# Mutations in a minibinder against a DUF86 domain-containing protein

The target was an archaeal DUF86 domain-containing protein.

Target sequence: MPVDPALVRARISDVRLSVNELRRLTSRPFSELDVDQRYSMRYNLIALVESLVSLCTHLCMEAYGKTPTSYREAIKCVAERLTLSCVKDLQALVGFRNLLIHRYWTVDDERVYREILDDFKCVEEFLYAVEEAFTR

Starting binder sequence: MTPEELDKKIEEAEKVIKRNLEKAKKAPDKKSIANRVQRLAYLRALELLKEALKAVREAGDVETPIEYAKDVDQALKRVELEPLFDSIKELQ

The two are predicted to dock like this:
Amino acid sequence: MPVDPALVRARISDVRLSVNELRRLTSRPFSELDVDQRYSMRYNLIALVESLVSLCTHLCMEAYGKTPTSYREAIKCVAERLTLSCVKDLQALVGFRNLLIHRYWTVDDERVYREILDDFKCVEEFLYAVEEAFTR
Amino acid sequence: MTPEELDKKIEEAEKVIKRNLEKAKKAPDKKSIANRVQRLAYLRALELLKEALKAVREAGDVETPIEYAKDVDQALKRVELEPLFDSIKELQ
Repeated sequence: MPVDPALVRARISDVRLSVNELRRLTSRPFSELDVDQRYSMRYNLIALVESLVSLCTHLCMEAYGKTPTSYREAIKCVAERLTLSCVKDLQALVGFRNLLIHRYWTVDDERVYREILDDFKCVEEFLYAVEEAFTR
Repeated sequence: MTPEELDKKIEEAEKVIKRNLEKAKKAPDKKSIANRVQRLAYLRALELLKEALKAVREAGDVETPIEYAKDVDQALKRVELEPLFDSIKELQ
């Protein structure tokens, strides 16, 4: 089955939407975020990871003929084949998501805020590589 | 396992986590996502262990601290860090 460039572009757009919302939320001091904005921060980080995994699962299966069995495997499958220099950082986002959703493992909002500052370079490089490889 | 024995195991784990957290803060890759996620896991683990020590010292409780230790190890494994209490199974 060939890769669907329209689907790839749609998933890239979903990831970028979450990244853009996170950038807007973190452009101001944490003390200026209200409760709804703090929820939006957590939501967009989780959504970013889900969209990224969905994209990588599609590409891993359709471009490379492999069925990943985990979120980290799906990311590794695609990112390594595109020679991304920050594969482990991209995979670490899965761990970040897992910390945010685990019932007994709650990290406070200020620490989440501090740790997402300046952390989207790897995501942007990956999206650019995917876009170049699969939508041109 | 006695409260005294559990207290010592938790204190030693706390010391290991504090050392690893300080190493991560000073590492060349301290700005990487992987390093930042690991630091978040260490910080939360310290909170759980402090609560576990409180339960042991104030109430002689051993069940809650064992559950917190298991939660710590699971969280560490999820971010690809070494667990601290794998042998704690004999505490059940």

All structures and binding outcomes described here were predicted by computation, and none was measured.

## Helix 3 and the middle of helix 2

The first mutant carried A45→E in binder helix 2, where alanine only grazed target W105. Predicted affinity fell, and the starting design was retained. The mutant could not be placed on the target with confidence, so its contacts were unknown. A longer, charged side chain may have been hard to accommodate there.

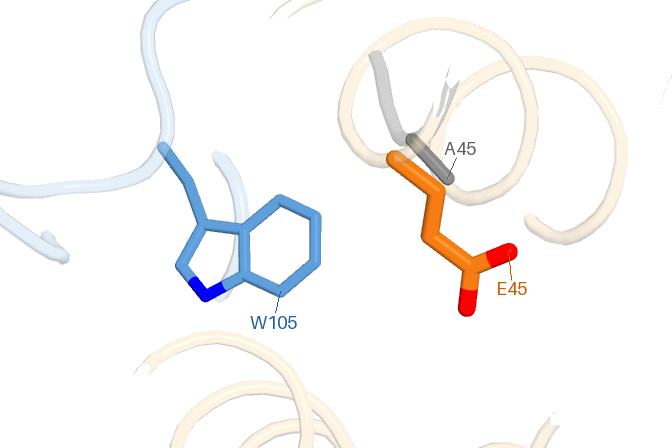
A45→E near target W105, with the old side chain in gray, the new one in orange and the target residue in blue. The close-ups each come from a single predicted structure, whose polar contacts are dashed; only those that persist from model to model count as bonds in the text.

In helix 3, R78→D replaced an arginine that made a backbone hydrogen bond to target R72. The predicted gain was large, and this mutant became the best design so far. D78 kept that bond, rested against target N98 and hydrogen-bonded to target H102. Binder R44 also gained packing and a hydrogen bond with target L99, the latter to its backbone. The short carboxylate probably suited this polar patch better than a long cation close to a target arginine.

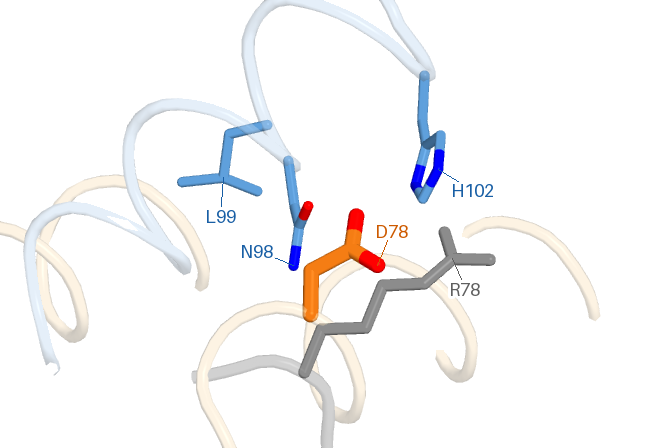
R78→D with target N98, L99 and H102.

P65→A changed a helix 3 proline that had no lasting contact with the target. Predicted affinity rose, and the mutation was carried forward with D78. Alanine made no lasting contact either, so the interface did not explain the result. Its greater helix propensity may have steadied the binder's fold.

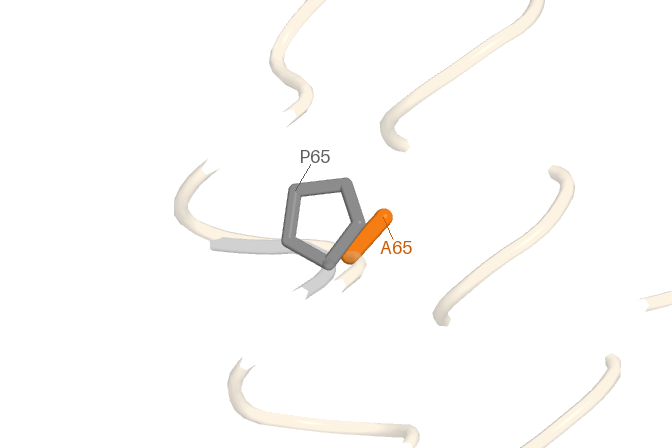
P65→A, with no target residue near enough to be drawn.

D71→K reversed the charge of a helix 3 residue that lightly brushed target Y104. The result was a predicted loss, and aspartate stayed. Lysine made only a glancing contact with target W105, which offered little explanation. Added positive charge may have been unfavorable near target R103.

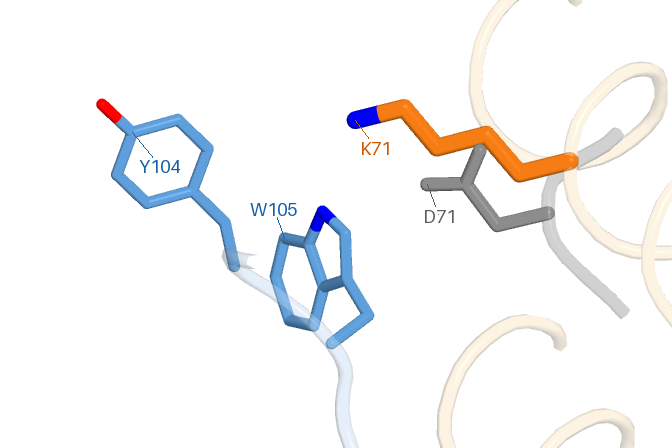
D71→K with target Y104 and W105.

## Helix 2 and the loop before it

Early in helix 2, A34→L enlarged a residue that made a backbone hydrogen bond to target D89. Predicted affinity fell below that of the best design so far, and the mutation was dropped. Leucine preserved the bond and lay against target A92, but binder D78 lost its packing with target L99. The new local contact may have come with an unfavorable shift of the binder.

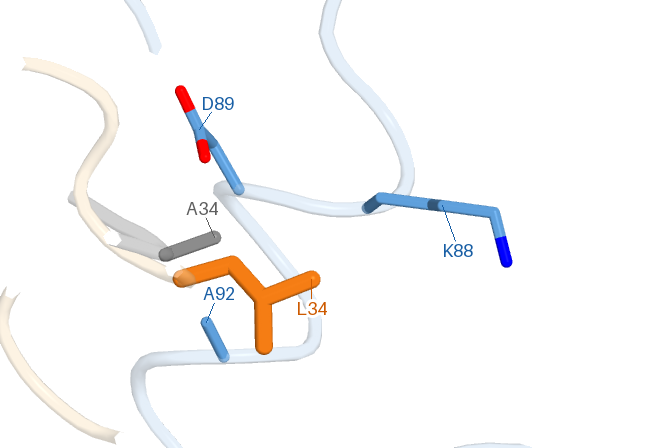
A34→L with target K88, D89 and A92.

R44→I replaced a helix 2 arginine that, in the best design so far, no longer held any persistent target contact. This brought a predicted gain, and I44 was kept alongside D78 and A65. Isoleucine nestled against target L99, Y104 and V107. Binder E47 and E51 also reached target T106 and W105, respectively, and binder A75 formed a backbone hydrogen bond to target Y104. Removing a long, positive side chain probably let the binder settle against this target loop.

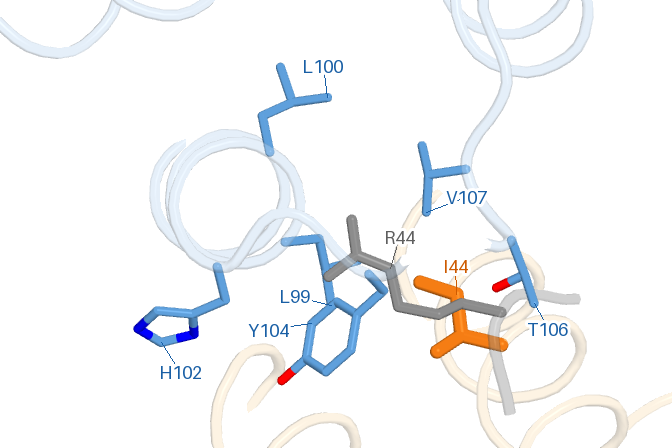
R44→I with target L99, L100, H102, Y104, T106 and V107.

In the loop before helix 2, K31→G removed a lysine side chain that did not consistently reach the target. Predicted affinity was essentially unchanged, and lysine was retained. Glycine also stayed out of contact, suggesting that the interface depended little on this side chain.

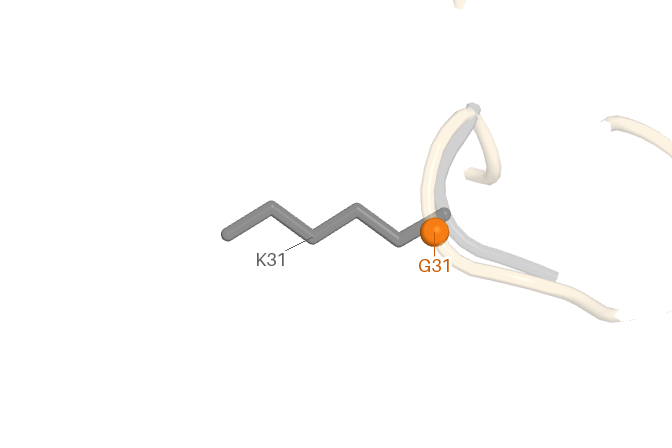
K31→G, with no target residue close enough to show.

## The binding faces of helices 2 and 3

A75→M lengthened a helix 3 residue that lay against target Y104 and made a backbone hydrogen bond to it. A large predicted loss followed, and the mutant was set aside. Methionine touched target L99 and R103 instead, while binder I44, E47 and E51 lost their respective contacts with target Y104, W105 and T106. The longer side chain probably wedged the binder away from a loop that alanine could approach closely.

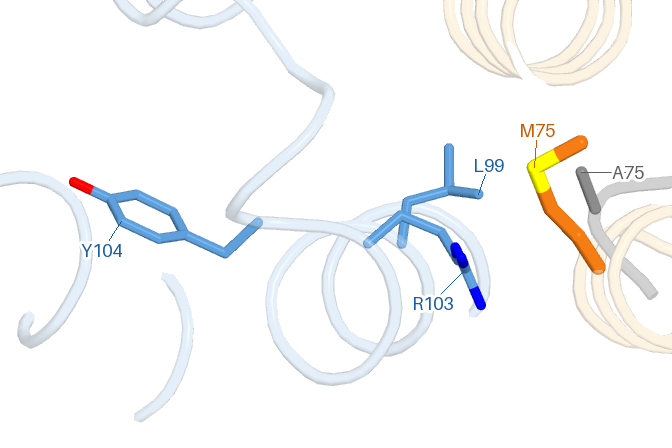
A75→M with target L99, R103 and Y104.

V37→A trimmed a helix 2 valine seated against target G95 and F96. There was no clear change in predicted affinity, and valine stayed. Alanine kept only the F96 contact. Binder R36 now met target F96, and binder R39 and L43 met target E115, while packing with target R111 and W105 was lost. These exchanges may have roughly cancelled.

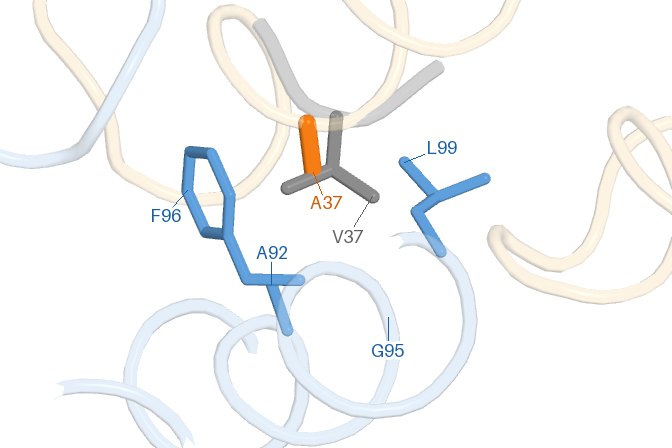
V37→A with target A92, G95, F96 and L99.

I44→F put an aromatic ring in place of the helix 2 isoleucine that contacted target L99, Y104 and V107. Predicted affinity fell, so isoleucine remained. Phenylalanine kept those partners and added target W105 and V112, but binder L40, E47 and E51 separated from target R111, T106 and W105, respectively. The bulky ring appeared to make its extra contacts at its neighbors' expense.

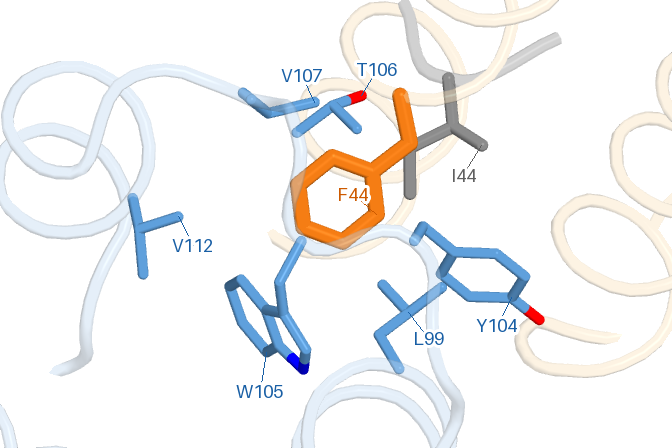
I44→F with target L99, Y104, W105, T106, V107 and V112.

R36→L replaced a helix 2 arginine in marginal contact with target E115. The mutant roughly matched the best design so far in predicted affinity and was not adopted. Leucine leaned on target E115 and I116, and binder L43 reached target D109. However, binder I33 lost target A92, and binder L40 and L43 lost target R111. Packing seemed to have been redistributed without net benefit.

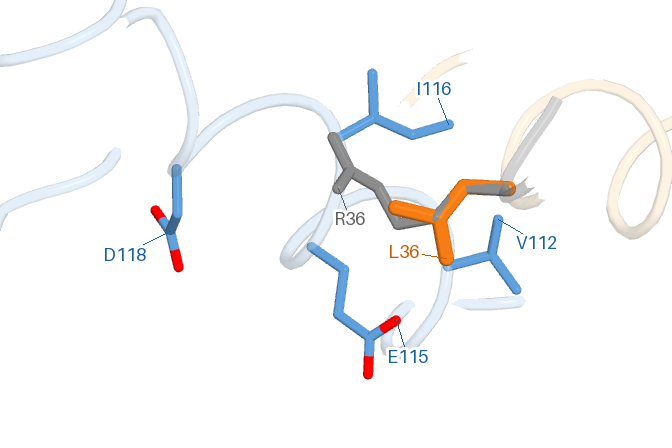
R36→L with target V112, E115, I116 and D118.

At the end of helix 3, V79→E introduced a charge where valine rested on target G95 and L99. Predicted affinity fell sharply, and valine was retained. Glutamate kept both contacts and formed a salt bridge with target R72. Binder I44 and D71 gained contacts with target R103, but binder I44, E47 and E51 parted from target Y104, W105 and T106. The salt bridge probably could not repay the cost of placing a carboxylate on a nonpolar surface and disturbing the loop contacts.

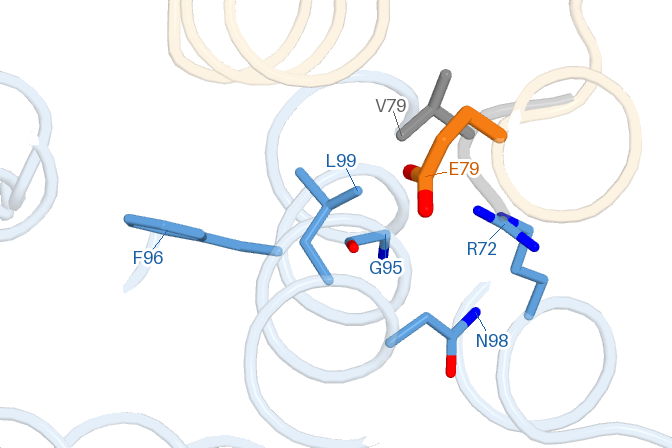
V79→E with target R72, G95, F96, N98 and L99.

I44→E placed an acidic side chain where isoleucine met target L99, Y104 and V107. Predicted affinity held about level, and I44 was kept. Of those partners, glutamate retained only V107. Binder E51 also lost target W105, and binder A75 lost target Y104. The contacts did not explain this tolerance, which suggested that the earlier predicted gain here owed more to removing arginine than to isoleucine's particular packing.

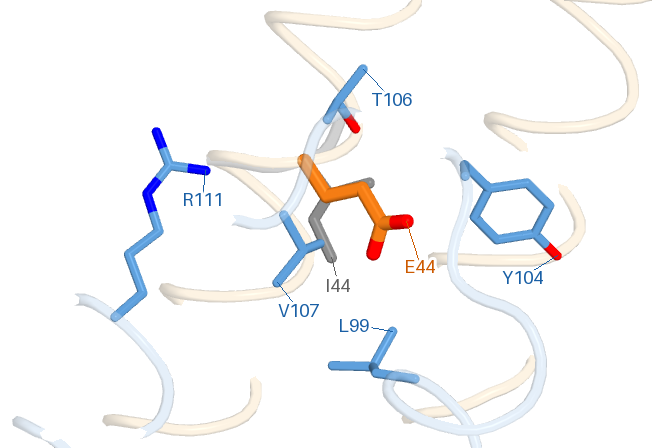
I44→E with target L99, Y104, T106, V107 and R111.

## The edges of the interface

In helix 3, Q74→M exchanged a glutamine lying against target H102 for a nonpolar residue of similar length. Neither a gain nor a loss was predicted, and glutamine stayed. Methionine touched both H102 and Y104 of the target, but the added contact may have been too exposed to matter.

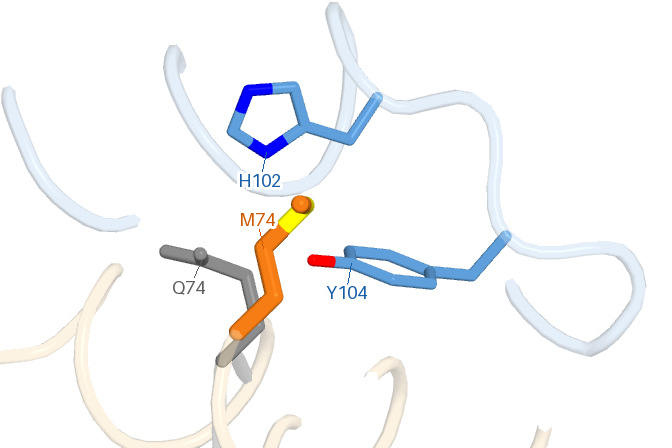
Q74→M with target H102 and Y104.

L43→Y altered a helix 2 leucine that lay alongside target R111. Predicted affinity remained much the same, and the mutation was not carried forward. Tyrosine preserved that contact, while binder R39 gained packing with target E115 and binder E47 lost target T106. Either side chain could apparently provide a suitable surface for the target arginine.

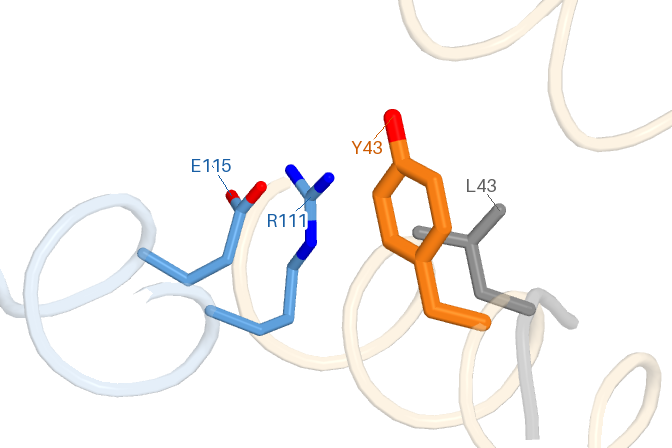
L43→Y with target R111 and E115.

A34→W replaced the helix 2 alanine whose backbone hydrogen-bonded to target D89. The predicted effect was neutral, and alanine was retained. Tryptophan kept the bond and spread over target K88 and A92, while binder E51 lost target W105. Because this larger residue was tolerated, size alone could not account for the predicted loss with leucine. Side-chain shape may have mattered more.

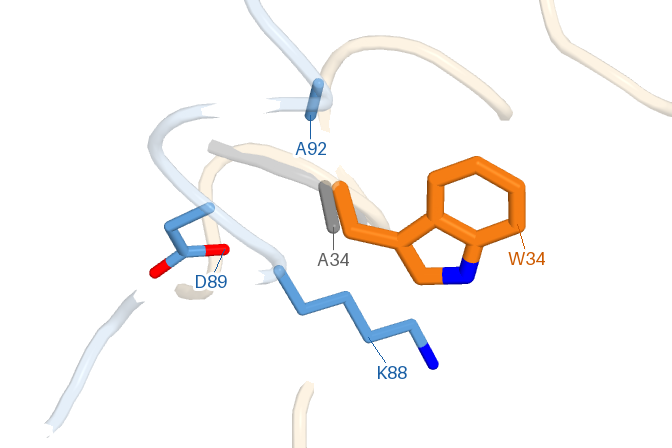
A34→W with target K88, D89 and A92.

## The interface as a whole

The best design overall combined R78→D, P65→A and R44→I. It showed a large predicted gain over the start, and its interface was modelled with confidence.

Final binder sequence: MTPEELDKKIEEAEKVIKRNLEKAKKAPDKKSIANRVQRLAYLIALELLKEALKAVREAGDVETAIEYAKDVDQALKDVELEPLFDSIKELQ

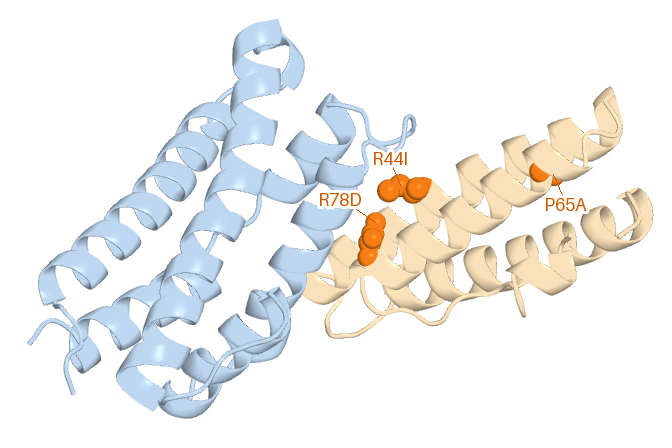
The final complex, with the target in pale blue, the binder in pale orange and the side chains changed by R44→I, P65→A and R78→D as orange spheres.

The predictions favored a binder that covered the target's helical surface from A92 to L99 while staying close to its Y104–V107 loop. Binder I33, V37, L40, A41 and V79 supplied the nonpolar face, although alanine could substitute at 37. Backbone hydrogen bonds from binder I33 and A34 to target D89, and a salt bridge from binder E80 to target R72, flanked that face.

At binder position 78, the predictions strongly preferred a short acidic side chain to arginine beside target R72, N98 and H102. They also favored a small residue at 75, a compact nonpolar one at 79, a medium-sized one such as isoleucine or glutamate at 44, and alanine over proline at 65. Binder positions 31, 36, 43 and 74 accepted the mutations tried without predicted benefit.

The predictions argued against arginine or phenylalanine at binder position 44, glutamate at 45, lysine at 71 and leucine at 34. They weighed most heavily against methionine's bulk at 75 and glutamate's charge at 79, both of which made new contacts while disrupting existing ones with the target loop.